The target was an SGNH hydrolase-type esterase domain-containing protein from Actinomycetes.

Target sequence: MITVLIGSNDARASLAGYPVERAMKRKQLPERPSADWFQQCLGNVVERLRTRTDATIALLSLPVLGQQLDGAAARASQAYSRMIAEVASVKEASYPPLHERQTEELRQADPTPIPYRDPTPAASASVLVRRALLRRSLDTVSRRRGLVLTTDHVHQNSRGAALVAEVIDTWLRTRSV

Starting minibinder sequence: MSEEQRRLRERLTEILLAGSLPDPDGDGDSVNVIRPSDLGADPDDDDNALIVILAQDTATFDPEQVRRS

The two are predicted to dock like this:
Amino acid sequence: MITVLIGSNDARASLAGYPVERAMKRKQLPERPSADWFQQCLGNVVERLRTRTDATIALLSLPVLGQQLDGAAARASQAYSRMIAEVASVKEASYPPLHERQTEELRQADPTPIPYRDPTPAASASVLVRRALLRRSLDTVSRRRGLVLTTDHVHQNSRGAALVAEVIDTWLRTRSV
Amino acid sequence: MSEEQRRLRERLTEILLAGSLPDPDGDGDSVNVIRPSDLGADPDDDDNALIVILAQDTATFDPEQVRRS
């Protein structure tokens, strides 16, 4: 079984303030990101995985960008999630509904209406940490910023990551039926 | 929720959180291959690997990253 969560940067690239030219150079992207390019690349992800495995493939919808559900960032992650659902349908892959789950969580939390800002300048988080202490540090950053699911409008805090785990686990438990 | 299910979700949450950290380059391109043994299950099940890919750009996806080591 293979679960794929991919495309958050593609959705970010559709938003104002994303440094498209810098990202293309750093990542050696062969083409400027676009909705059509994203769908083509995602279809290729599914096909290339199938040439290598017999695994069941699931394409997760994207994490919510920002936390204003009526804002441009959340609409972009929703639109790209609908493209993921379409690719999953055409390619006969599963679609675990992460964006929908995070949308529900945000509605219930009724978060502070903080405008989306692209976190293009990287935090100096060169230390990859699996310990609860780093988790608490990231959650402290989120609380100080008024962010419910993310540390920086894009990257998950412990609550955001727990929803990803929930959606994956739910899919794993229901795929046998 | 069973105690096994709770442990699975907690372990998966920790791995996903580590994979979601900002990259110094600001693109967040990380690939996490997660196997049943990484979640505390039987390593004999690793041939049916649970693979979680946290790559941010679809154009940079390399299926060689999914290969078992």
């Amino acid at each position: 079984m293979i679960t794929v969560l991919i495309g958050s940067n593609d959705a970010r690239a559709s938003l104002a303030g994303y440094p498209v030219e810098r990202a293309m150079k750093r990542k050696q992207l062969p083409e400027r990101p676009s909705a059509d390019w994203f769908q083509q690349c995602l279809g290729n992800v599914v096909e290339r995985l199938r040439t290598r495995t017999d695994a069941t493939i699931a394409l997760l919808s994207l994490p919510v960008l920002g936390q204003q559900l009526d804002g441009a960032a959340a609409r972009a992650s929703q639109a790209y999630s609908r493209m993921i659902a379409e690719v999953a349908s055409v390619k006969e892959a599963s679609y675990p509904p992460l964006h929908e789950r995070q949308t529900e969580e945000l509605r219930q939390a009724d978060p502070t209406p903080i405008p989306y800002r692209d976190p293009t300048p990287a935090a100096s988080a060169s230390v990859l940490v699996r310990r609860a202490l780093l988790r608490r540090s990231l959650d402290t950053v989120s609380r100080r910023r008024g962010l419910v699911l993310t540390t920086d409008h894009v990257h998950q805090n412990s609550r955001g990551a727990a929803l990803v785990a929930e959606v994956i686990d739910t899919w794993l438990r229901t795929r046998s039926v | 929720m069973s105690e096994e299910q709770r442990r699975l979700r907690e372990r998966l949450t920790e791995i996903l959180l580590a994979g979601s950290l900002p990259d110094p380059d600001g693109d967040g391109d990380s690939v996490n291959v997660i196997r049943p043994s990484d979640l505390g299950a039987d390593p004999d099940d690793d041939d049916n690997a649970l693979i979680v890919i946290l790559a941010q750009d679809t154009a940079t996806f390399d299926p060689e990253q999914v290969r078992r080591s």

All structures and binding changes were computed, not measured, and reflect how a predictive model judged each variant's interface.

In round 1, Arg9Asn was predicted to loosen the binder's hold on the target. Arg9, in the binder's first helix, had lain against target Glu166 and Asp169 and formed a salt bridge with the latter. The short, neutral asparagine only grazed this acidic patch, suggesting that reach and positive charge were useful there. The starting design remained the parent, the best design so far.

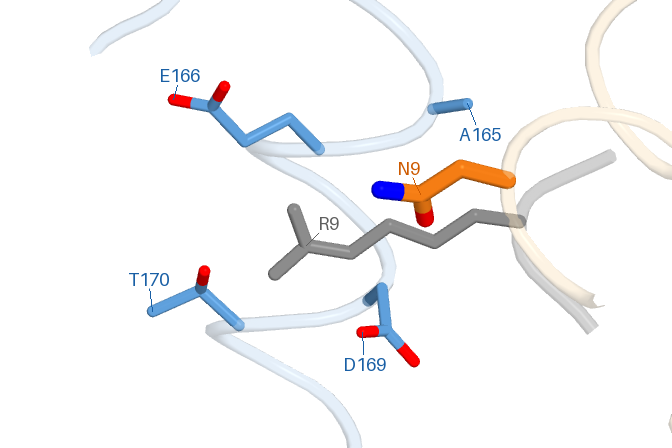
Arg9Asn beside target Glu166 and Asp169, with the old side chain in gray, the new one in orange and target residues in blue. Each close-up shows one of several predicted models, with close polar atoms joined by dashes; the text goes by what most predictions agree on, which may be fewer bonds.

With Pro63Val applied in round 2, predicted binding was enhanced. In the binder's C-terminal loop, proline had rested on target Arg48 and Arg52, whereas valine met Val45, Arg48 and Leu49, a more hydrophobic surface that probably suited its branched side chain. Binder Leu50 and Ile51 also gained contacts with target Met1. This variant became the parent.

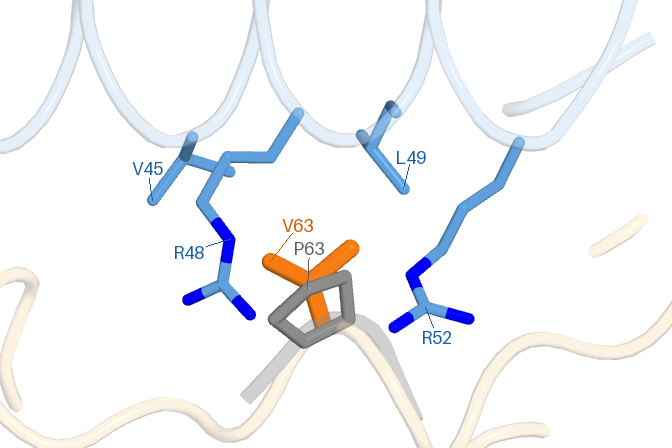
Pro63Val with target Val45, Arg48, Leu49 and Arg52.

Round 3 combined Leu50Gly and Leu54Met in the binder's second strand, and the predicted result was far worse. Leu50 had nestled against target Met1 and Leu172, but glycine scarcely reached Met1, and a neighbouring backbone hydrogen bond to that residue disappeared. Methionine kept the contact of Leu54 with target Leu5. Glycine, which lacks a side chain and favors strands poorly, was the likelier cause, although neither mutation was tested alone. Both were discarded.

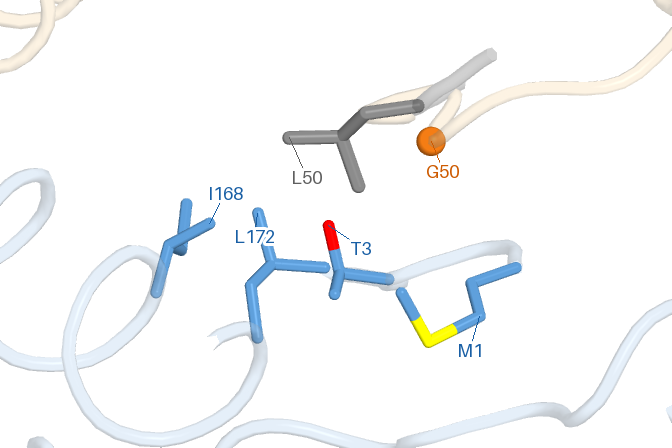
Leu50Gly with target Met1, Thr3, Ile168 and Leu172.

When the binder carried Thr58Leu, in round 4, its predicted affinity fell sharply. Both residues at this loop position touched target Ile6, Phe38, Cys41 and Leu42 and made a backbone hydrogen bond to Asp10, but only threonine offered Asp10 a side-chain hydrogen bond. Despite its hydrophobic lining, the site apparently preferred a small residue with a hydroxyl group. Thr58 was retained.

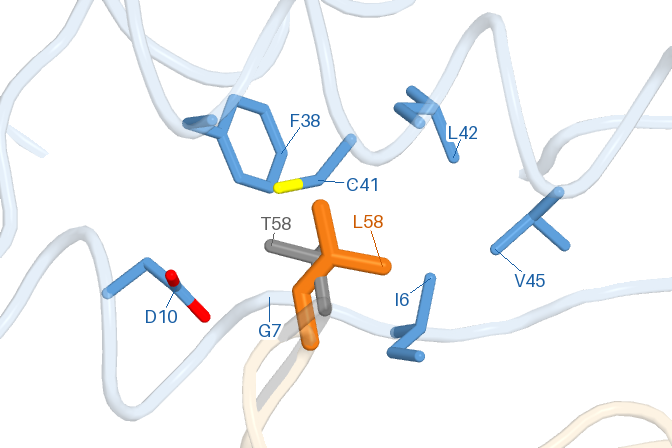
Thr58Leu among target Ile6, Asp10, Phe38, Cys41 and Leu42.

With Leu16Phe and Ala59Arg in round 5, modelled binding came out stronger than for the parent. In the binder's first helix, Leu16 had touched target Ala161 and Val164, and the larger aromatic ring extended this hydrophobic contact to Leu5 and Ile168. In the loop, Ala59 had met only target Trp37, while arginine added Leu29, Pro33 and a salt bridge to Asp10. Either mutation could have helped, and both were carried forward.

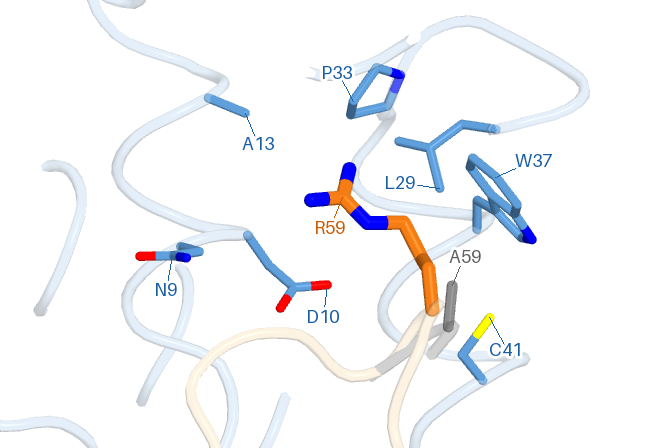
Ala59Arg with target Asp10, Leu29, Pro33 and Trp37.

In round 6, Asp57Glu was expected to leave the binder's hold unchanged. The longer glutamate formed a salt bridge with target Lys27, but like the aspartate it sat close to the similarly charged target Asp10. Nearby, binder Arg59 exchanged its contact with target Leu29 for a hydrogen bond to the Ser34 backbone. These shifts in the loop brought no evident net gain, and the parent stood.

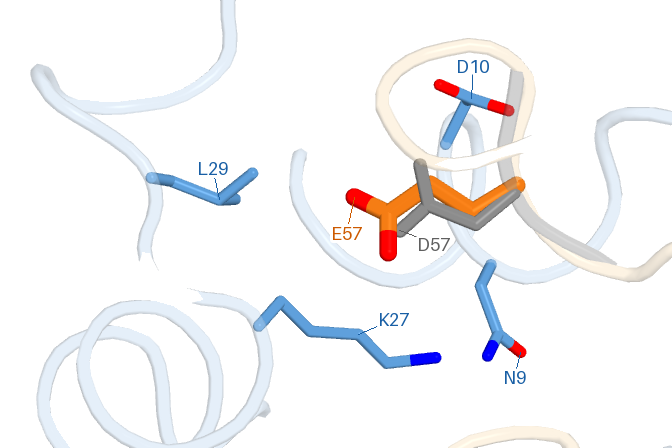
Asp57Glu near target Asp10 and Lys27.

With Arg59Ser applied in round 7, predicted binding was maintained. Serine gave up the salt bridge to target Asp10 and the contacts with Leu29 and Pro33, touching Pro30 and Trp37 instead, while binder Asp57 gained a hydrogen bond to target Asn9. The arginine thus appeared dispensable, which pointed to Phe16 as the main source of the gain in round 5. The parent kept Arg59.

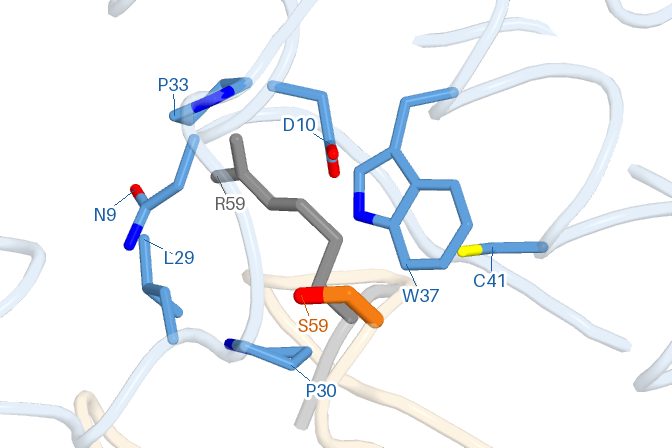
Arg59Ser with target Asp10, Pro30, Pro33 and Trp37.

Round 8 tested the reversion Phe16Leu, and its predicted effect was, in short, much worse. Leucine touched target Val164 and Ala165 but lost the ring's contacts with Leu5, Ala161 and Ile168. Because Arg59 was still present, this comparison isolated the value of the phenylalanine, which probably filled the space between the target's strand and helix more completely. Phe16 stayed.

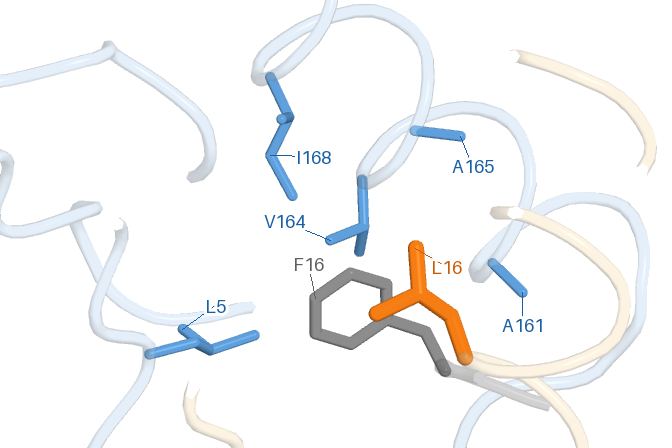
Phe16Leu with target Leu5, Ala161, Val164, Ala165 and Ile168.

When the binder carried Leu12Ile, in round 9, its computed affinity held steady. One helical turn from Phe16, either isomer lay against target Ala165 and Ile168, although with isoleucine present Phe16 lost its own contact with Ile168. The patch seemed to accept either shape of medium-sized aliphatic side chain. The mutation was not adopted.

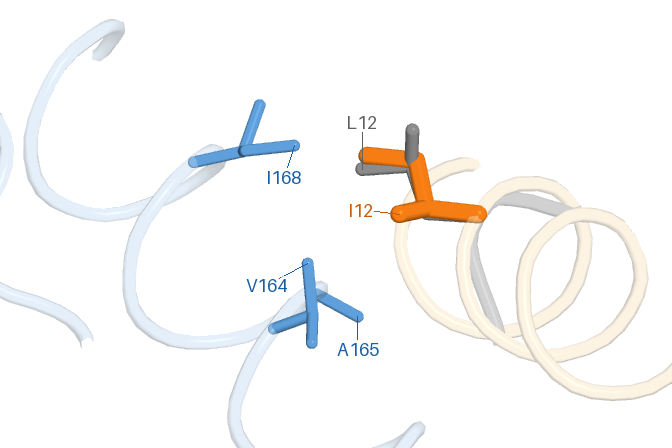
Leu12Ile against target Ala165 and Ile168.

With Leu50Tyr in round 10, predicted binding came out weaker than for the parent. Tyrosine met the same target residues as leucine, Met1 and Leu172, so the contacts did not explain the decline. A bulkier, partly polar ring may simply have fitted this hydrophobic spot less well. The binder's strand kept its leucine.

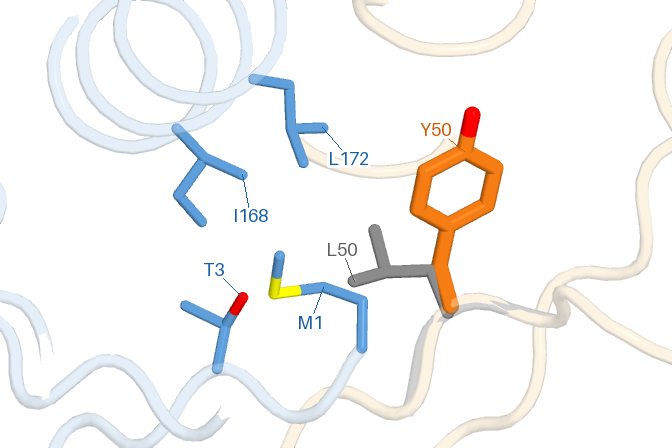
Leu50Tyr beside target Met1 and Leu172.

In round 11, Leu12Tyr together with Leu54Arg was predicted to loosen the binder's hold greatly. Tyrosine kept the helix's contact with target Ala165 but lost Ile168, and arginine barely brushed target Leu5, against which the strand's leucine had rested. Both mutations put larger, more polar groups on hydrophobic surface, a plausible cause, though their shares could not be separated. Neither was kept.

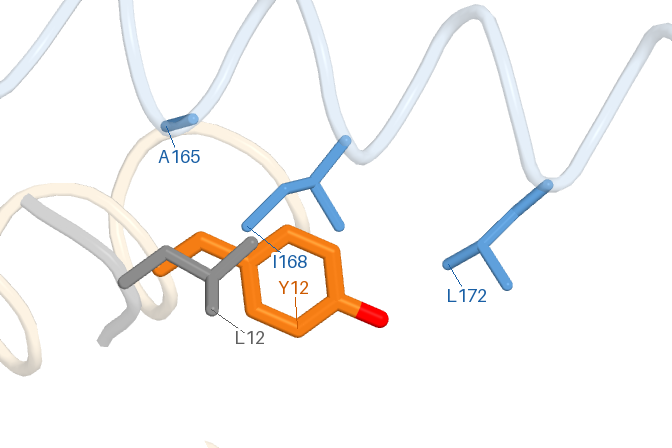
Leu12Tyr with target Ala165, Ile168 and Leu172.

With Glu14Asp and Asp57Asn applied in round 12, modelled binding was reduced. The shorter acid in the binder's helix switched its salt bridge from target Arg131 to Arg135. Asparagine removed the like-charge pairing with target Asp10 but made only glancing contacts, and neighbouring Gln56 lost a backbone hydrogen bond to target Gly7. Any relief of repulsion was apparently outweighed, although the loss could not be assigned to either mutation. The parent was unchanged.

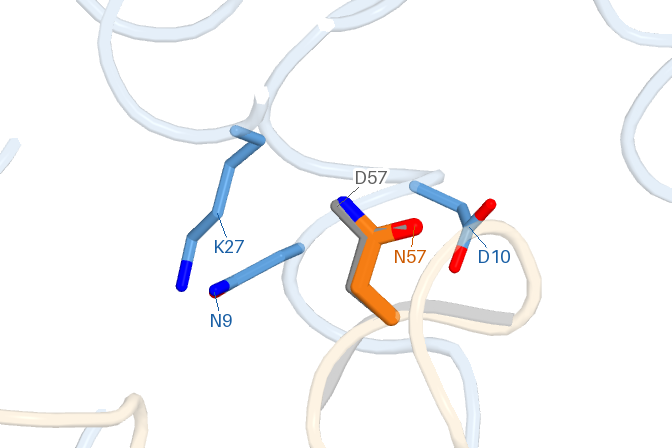
Asp57Asn near target Asn9, Asp10 and Lys27.

Round 13 paired Gln56Met with Asp57Glu, and the prediction was, in a word, neutral. Methionine preserved the loop's backbone hydrogen bonds to target Gly7, Ser8 and Asn9 and its contact with Asn9, and also leaned on Ser8. Glutamate lay against target Lys27, no longer close to Asp10. Position 56 seemed to work chiefly through its backbone, which would explain why it tolerated a different side chain. The pair was set aside.

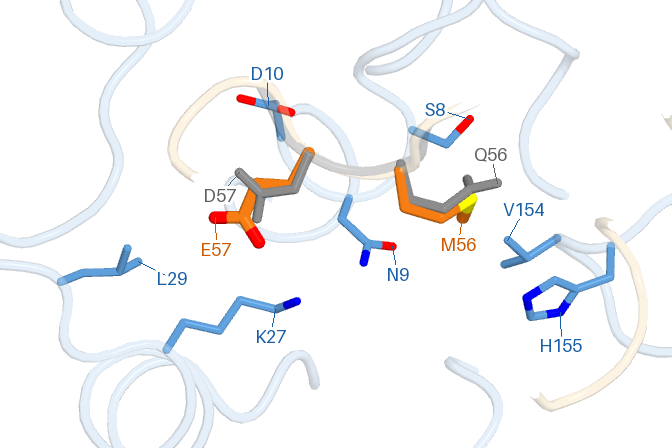
Gln56Met and Asp57Glu with target Ser8, Asn9, Asp10 and Lys27.

When the binder carried Arg68Leu, in round 14, its predicted affinity rose. Near the binder's C-terminus, arginine had found no lasting partner, whereas leucine settled against target Leu49, Arg52 and Thr53. Binder Val63 gained a backbone hydrogen bond to Arg52 while losing touch with target Val45, and binder Glu64 lost its salt bridge to Arg52. A nonpolar side chain probably anchored the tail where a positive one had been ill suited to the nearby target arginine. This variant became the parent.

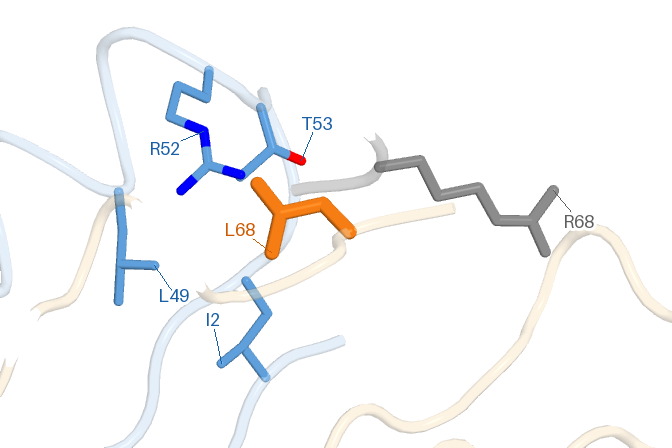
Arg68Leu with target Leu49, Arg52 and Thr53, the old binder laid onto the new pose.

With Glu64Asp in round 15, computed binding came out about equal to that of the parent. The shorter acid in the binder's tail lay less extensively against target Arg48 but preserved the salt bridge to it, suggesting that charge mattered more than length. Glu64 was retained.

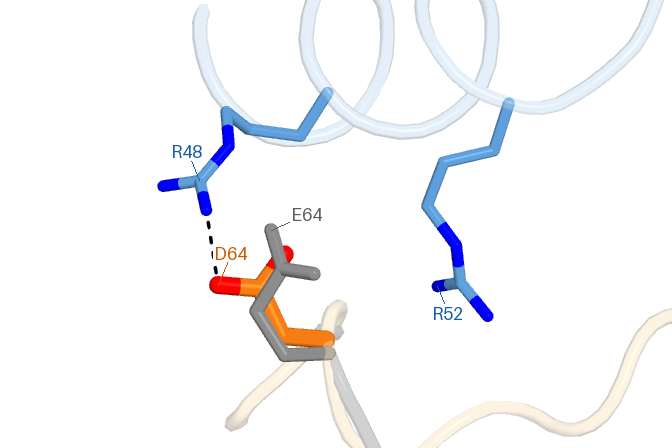
Glu64Asp near target Arg48 and Arg52.

The best design overall was therefore that of round 14, carrying Leu16Phe, Ala59Arg, Pro63Val and Arg68Leu. It was predicted to bind far better than the starting design, and its interface was modelled with confidence.

Final minibinder sequence: MSEEQRRLRERLTEIFLAGSLPDPDGDGDSVNVIRPSDLGADPDDDDNALIVILAQDTRTFDVEQVRLS

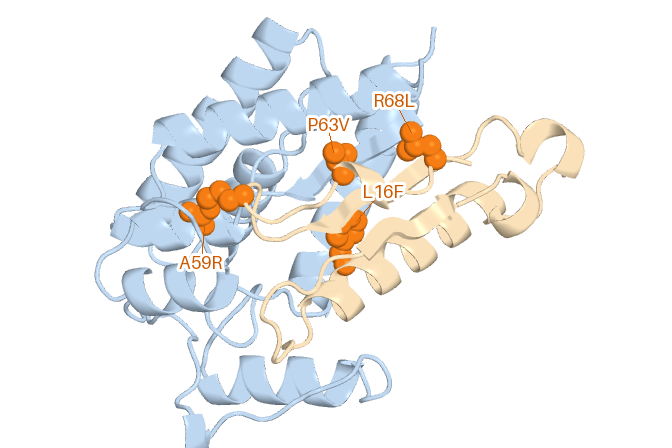
The final complex, with the target in pale blue, the binder in pale orange and the side chains that differ from the start as orange spheres.

Taken together, the predictions favored a binder that covered the target's hydrophobic surfaces with well-sized side chains. In the binder's helix, this meant phenylalanine at position 16, spanning target Leu5, Ala161, Val164 and Ile168, and leucine or isoleucine at 12, supported by Arg9 reaching target Asp169. The binder's second strand paired with the backbone of target Met1 to Leu5, with leucine preferred at 50 and a hydrophobic residue probably needed at 54. Thr58 supplied a compact hydrogen-bonding partner for target Asp10, and nonpolar Val63 and Leu68 held the tail around target Leu49. Positions 56 and 59 were more permissive, and either acidic residue served at 57 and 64.

The predictions disfavored shrinking Phe16, replacing Arg9 with a short neutral residue, exchanging Thr58 for leucine and placing tyrosine at 50. On the less certain evidence of paired mutations, they also argued against glycine in the strand, large polar groups at 12 and 54, and combining Asp14 with Asn57.